Mutating a minibinder against a Bacteroidota anti-sigma factor antagonist

The target is an anti-sigma factor antagonist from a Bacteroidota bacterium.

Target sequence: MISISRINKAYILSFPDTSRFDIVLSKELEEQINQFTENGSCRIVLNLKGIHFIDSKGFAMLVRVAKMAEEKKYSFEICNVSEEVKELINIMDFNDVLKVFSERLVAPY

Starting binder: SEEEEVEEEIEEEVKEELEGFKEFKNTKLAQVKRQLKEEDGVDEEETEEIIKRARKIADKQMKLYAKWLRRFLKKEAEKQ

The two are predicted to dock like this:
Amino acid sequence: MISISRINKAYILSFPDTSRFDIVLSKELEEQINQFTENGSCRIVLNLKGIHFIDSKGFAMLVRVAKMAEEKKYSFEICNVSEEVKELINIMDFNDVLKVFSERLVAPY
Amino acid sequence: SEEEEVEEEIEEEVKEELEGFKEFKNTKLAQVKRQLKEEDGVDEEETEEIIKRARKIADKQMKLYAKWLRRFLKKEAEKQ
Repeated sequence: MISISRINKAYILSFPDTSRFDIVLSKELEEQINQFTENGSCRIVLNLKGIHFIDSKGFAMLVRVAKMAEEKKYSFEICNVSEEVKELINIMDFNDVLKVFSERLVAPY
Repeated sequence: SEEEEVEEEIEEEVKEELEGFKEFKNTKLAQVKRQLKEEDGVDEEETEEIIKRARKIADKQMKLYAKWLRRFLKKEAEKQ
């Protein structure tokens, strides 16, 4: 279940009920982001607090959302990336994934 | 035994995730191959050499990923 907060015109998306970012969560998240961005011009912050694992389909979704953010010109940022997820990103070592986490990482809220 | 059942579940989950990782890798390699030939003008022999090296690196990364994933899943099972 995705928890949604709105702070200073940003949508903060959190995942308090799970430690895994899998295909089910990915589909729900992508649908929510598409709804928020239909009119463009918004800020999305993905709060990964509590997430200790992202599967390959989850990473693929994040790459798609990042590409869409560039195309539709909305802000997409990520915070609270765990050490386990950082290790996983380095092991995968895919340029598209590395780019998302290097360009969009911000200080925790 | 309960330990054998947990280890079998872990190996099945690892197998499924590795197939997803492999599909993701193969899609990316195909995209790189197309770009090398069509946009960068790299001849076919050089393109195949580059892709072969990239696949070897990705296979090594898949082994590291599997090892990490087994460790992660084993830790989760111990918490239950």

Every structure and effect on binding here is a computational judgment of a predicted interface, and nothing is measured.

Round 1 makes A54->E in the binder's second helix, after which predicted affinity is higher. The starting design has no reliable placement on the target, and the new glutamate makes no consistent contact, so contacts don't explain the gain. This variant becomes the current lead.

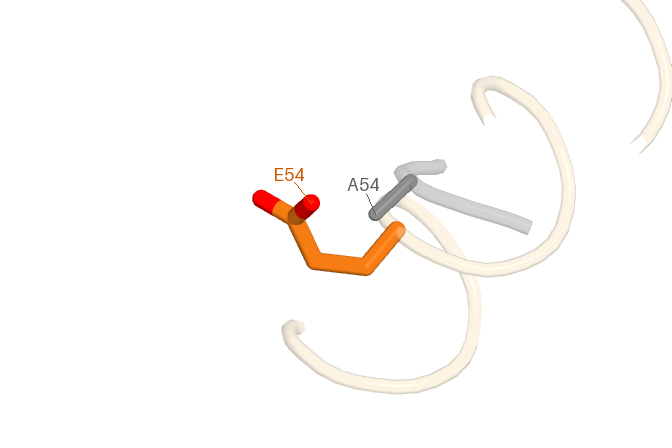
A54->E, with the old side chain gray and the new one orange; target residues, blue in close-ups, are too distant to appear here. Each close-up shows one of several predicted models, with close polar atoms joined by dashes; some don't hold up in repeat predictions, and the text doesn't count them.

Round 2 tests G20->D in the first helix, and modelled affinity improves. The glycine only grazed target S56, whereas the aspartate rests against target K57, whose positive charge plausibly suits it. Binder Y65 also replaces binder E17 against target F53. The mutation is kept.

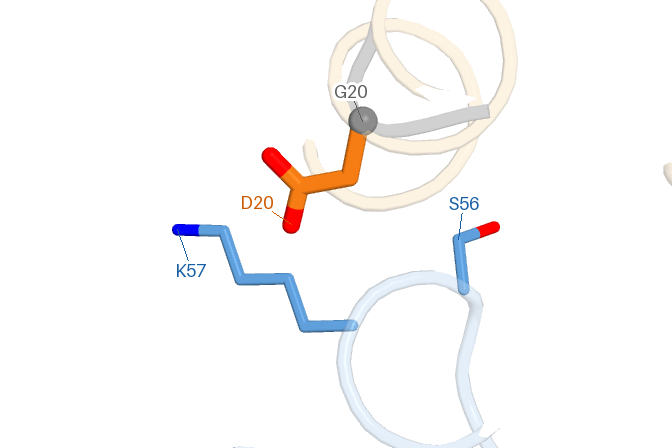
G20->D beside target S56 and K57.

Round 3 concerns E17->Y, Q61->E, L69->K and R71->E together: predicted binding worsens sharply, and no reliable placement remains. In the current lead, binder E17 hydrogen-bonds to target S56, binder Q61 brushes target I91 through F94, binder L69 lies against target F53, and binder R71 forms a salt bridge with target E87. Reversing that last charge or putting lysine against an aromatic ring could hurt, but no mutation can be singled out.

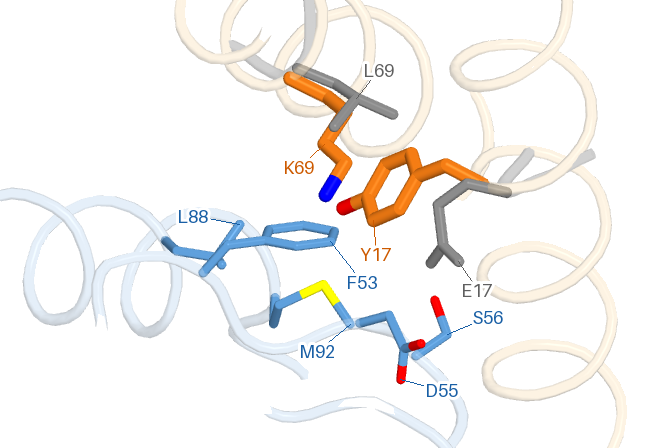
E17->Y and L69->K laid onto the earlier pose, with target F53, D55, S56, L88 and M92.

Round 4, E76->L, is flagged for a large predicted loss of affinity. The glutamate formed a salt bridge with target R20, which leucine cannot do, and the binder no longer docks convincingly. That charge pair may help locate the end of the second helix.

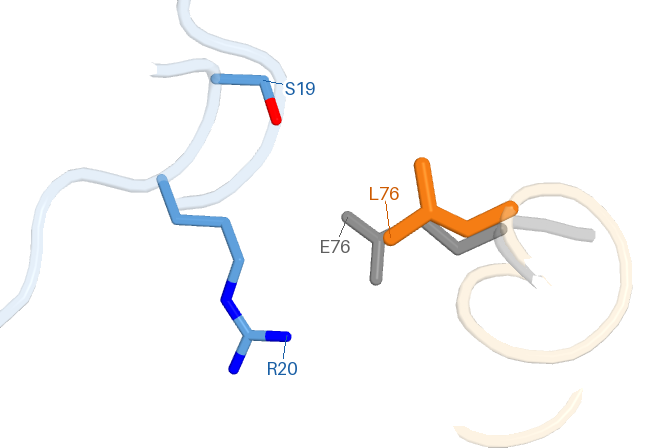
E76->L near target S19 and R20.

In round 5, F72->D leaves the modelled hold far looser than the current lead's. The phenylalanine sat against target H52 and F53, and the variant has no dependable pose. A small, charged side chain is probably a poor substitute next to those rings.

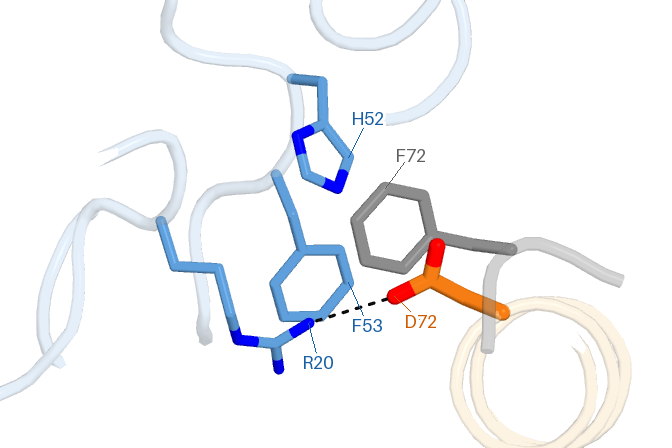
F72->D with target R20, H52 and F53.

With F24->N installed in round 6, the binder is expected to be much inferior. The ring covered target A60 and M92, and with asparagine the placement becomes uncertain. This greasy patch seems to need a large nonpolar partner.

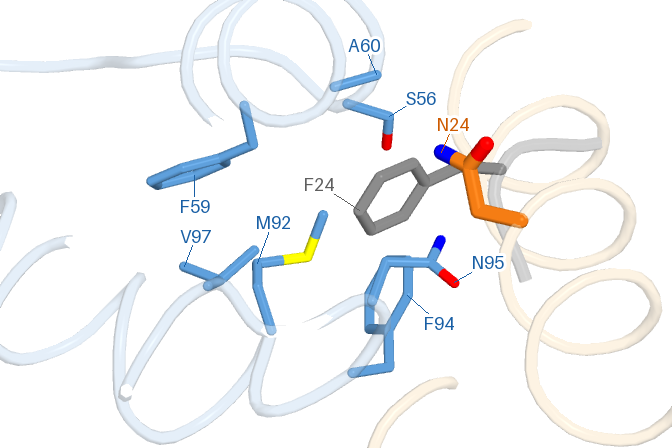
F24->N among target residues including F59, A60, M92 and F94.

After E17->Q in round 7, computed affinity is higher. The glutamate hydrogen-bonded to target S56 but pressed its negative charge against target D55. Glutamine, similar in size but neutral, settles against target F53 instead. Relief of repulsion likely outweighs the lost hydrogen bonds. The current lead now carries A54->E, G20->D and E17->Q.

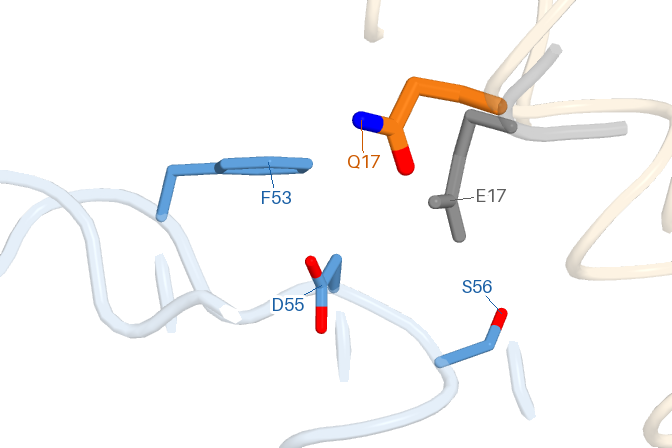
E17->Q with target F53, D55 and S56.

For round 8's E76->A variant, predicted affinity declines. Alanine gives up the salt bridge to target R20 and finds no lasting contact. The drop is milder than with leucine in the earlier background, but both results suggest that the charge matters.

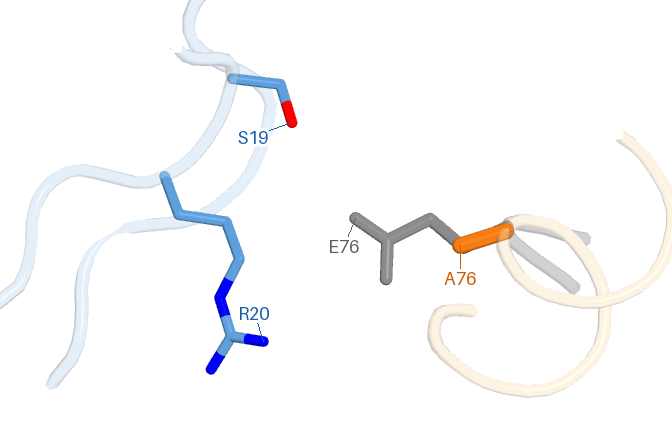
E76->A near target S19 and R20.

Round 9 combines F21->P, F24->K, Q61->N and E76->N: modelled binding is far worse, with no trustworthy pose. Previously, binder F21 touched target M92, binder Q61 hydrogen-bonded to that residue's backbone, binder F24 covered target S56, A60 and F94, and binder E76 paired with target R20. Proline in a helix and lysine on a nonpolar patch are both suspect, though the effects can't be separated.

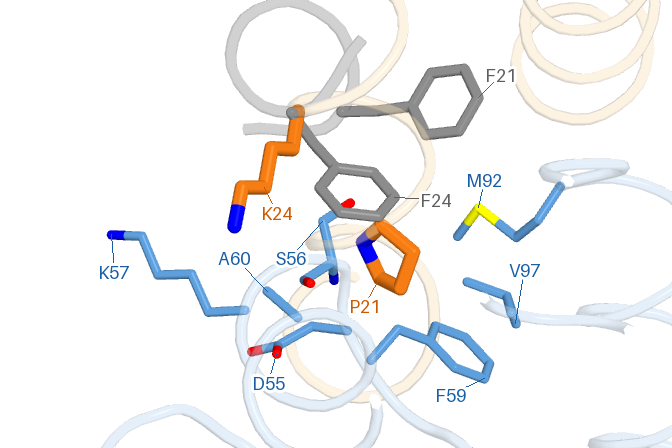
F24->K and F21->P laid onto the earlier pose, with target residues including S56, F59, A60 and M92.

Round 10, L64->D, is flagged for a predicted affinity loss. Both side chains touch target I91, and binder F72 gains a contact with target E84. Presumably the trouble is chemistry: aspartate must shed water to lie against isoleucine and gets little back.

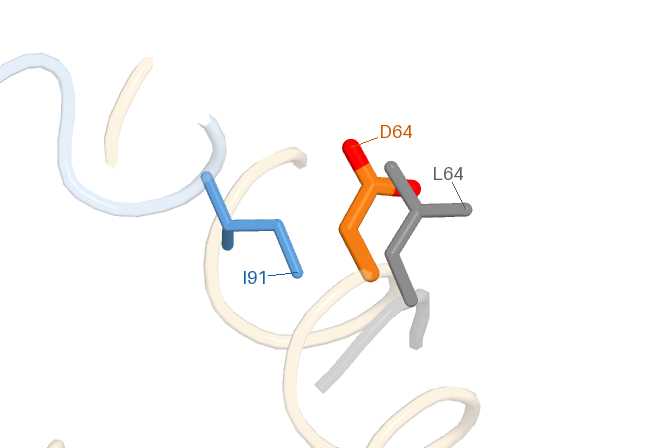
L64->D beside target I91.

In round 11, L69->Q leaves the computed hold much looser. Glutamine touches target F53 just as leucine did, so the local contact doesn't explain it. Elsewhere, binder Q17 moves from target F53 to target D55, and binder D20 gains a hydrogen bond to target S56. Binder F24 loses target A60, and binder W68 loses its hydrogen bond to target E87. The cost may lie in this wider rearrangement.

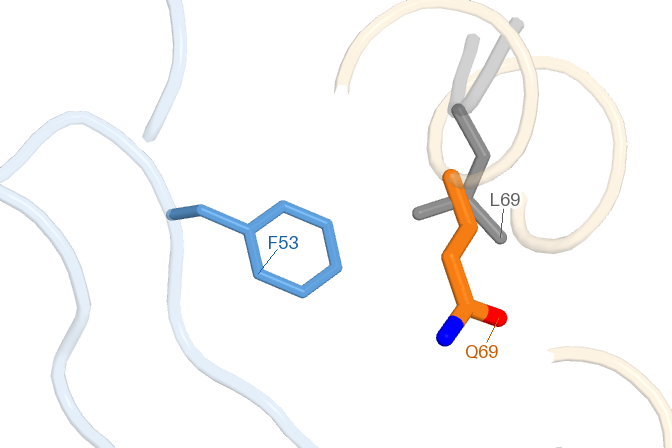
L69->Q beside target F53.

With E13->Y installed in round 12, the binder is predicted to be far inferior. A salt bridge to target R20 is traded for contact with target F53. Binder Q17 and D20 gain hydrogen bonds to target S56, but binder Q17, F24 and L64 come away from target F53, A60 and I91, respectively. In this background, the gains apparently don't cover the losses.

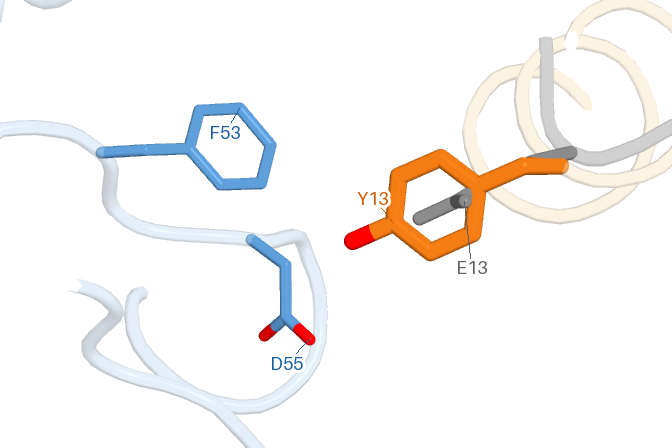
E13->Y with target F53 and D55, the old binder laid onto the new pose.

After K25->M in round 13, predicted affinity is about the same. Methionine keeps the lysine's contact with target F94 but drops its hydrogen bond to the backbone of target M92, which suggests that bond is dispensable. The current lead remains the round 7 design.

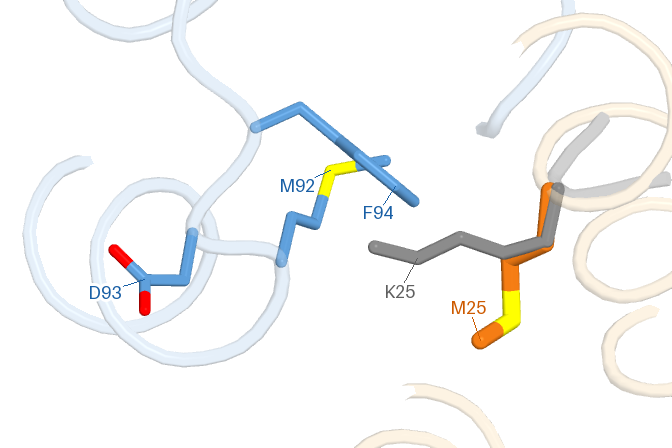
K25->M with target M92, D93 and F94.

Round 14 brings together E13->Y, K25->M, A58->V and L69->Q, and modelled affinity improves. The binder shifts on the target. Binder Y13, again without the glutamate's salt bridge, joins binder Q69 against target F53. Binder position 25 moves from target M92 and F94 to target L98, and binder V58 grazes target N95, where alanine had no regular partner. Binder Q17 leaves target F53 for target D55 and S56, while binder F24 loses target F94 and binder W68 loses its hydrogen bond to target E87.

Separately, two of these mutations were predicted to be very harmful and one neutral, so the shifted pose may be what accommodates them. A58->V has no test alone and can't be given the credit. All four enter the current lead.

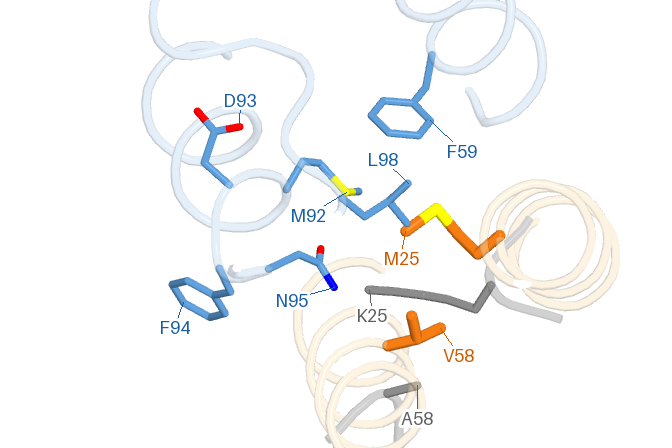
K25->M and A58->V with target residues including M92, F94, N95 and L98.

Round 15 concerns F24->A, I57->L, R71->F and L73->M: predicted binding worsens greatly, and the pose moves again. Binder position 24 gives up target F59, A60 and V63 and merely brushes target N95. The other three end up without stable partners: binder position 57 loses target F94 and N95, position 71 its salt bridge to target E87, and position 73 its light touch on target R20 and F53. Binder Y13 also slides from target F53 to target D55. Losing the ring fits round 6, but the blame may be shared.

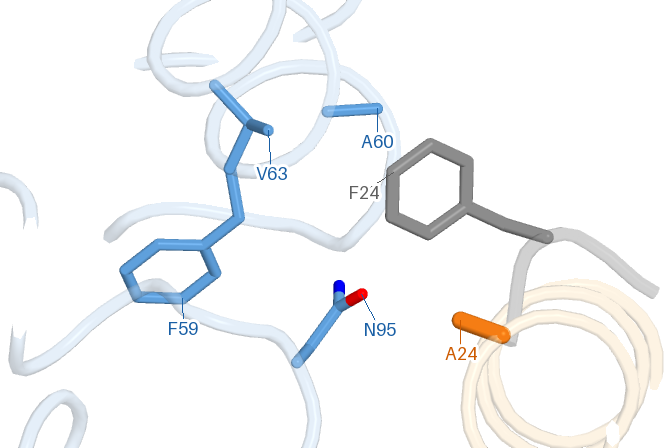
F24->A with target F59, A60, V63 and N95.

Round 16, I57->W, is flagged for a predicted drop in affinity. Isoleucine fitted against target F94 and N95, while tryptophan reaches target M92 instead. Binder D20 and K28 lose their packing against target S56 and L98, respectively, and binder E54 loses a hydrogen bond to the backbone of target D96. The bulky ring probably nudges the helices out of position.

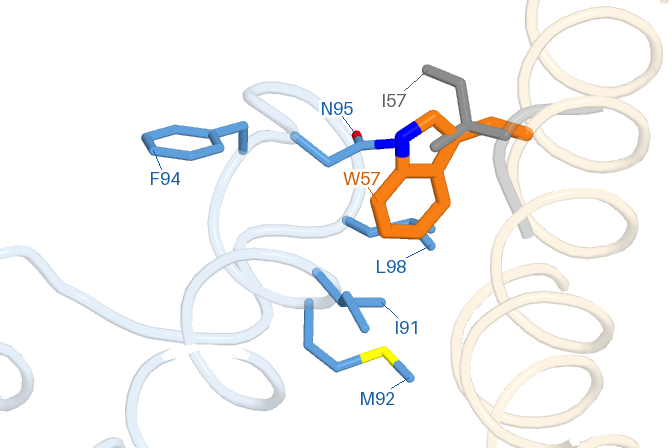
I57->W with target I91, M92, F94, N95 and L98.

The best design overall comes from round 14. It carries E13->Y, E17->Q, G20->D, K25->M, A54->E, A58->V and L69->Q, and is predicted to bind far better than the start, with a confidently modelled interface.

Final binder: SEEEEVEEEIEEYVKEQLEDFKEFMNTKLAQVKRQLKEEDGVDEEETEEIIKRERKIVDKQMKLYAKWQRRFLKKEAEKQ

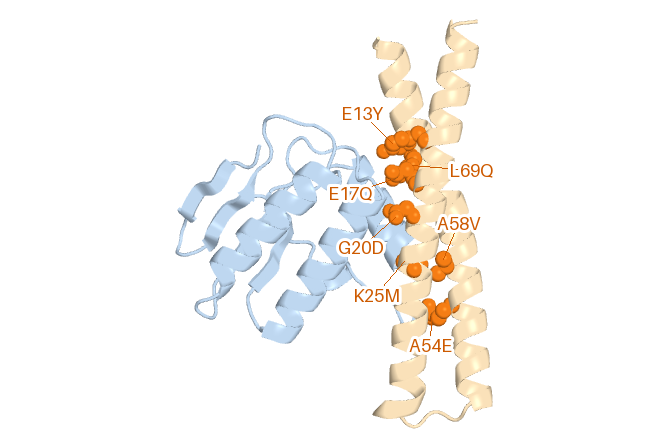
The final complex, with the target pale blue, the binder pale orange and side chains that differ from the start as orange spheres.

For this target, the predictions favor large nonpolar side chains at the center of the interface. Binder F21 and F24 together cover target F59, A60, V63 and M92. Binder I57 and L64 meet the region of target I91 and F94, binder Y65 and W68 share target L88, and binder F72 lies against target H52 and F53. Binder Y65 also hydrogen-bonds to the target backbone from I54 to S56.

Around that core, they favor matched polar groups: binder D20, R71 and E76 opposite target K57, E87 and R20, respectively, neutral binder Q17 beside target D55, and binder E54 hydrogen-bonding to the target loop from N95 to V97. They disfavor small or polar replacements for binder F24 and F72, aspartate at binder position 64, tryptophan at 57 and loss of the acid at 76. Binder Y13 and Q69 are favored against target F53 only in the combination with binder M25 and V58, so those four are best treated as a set.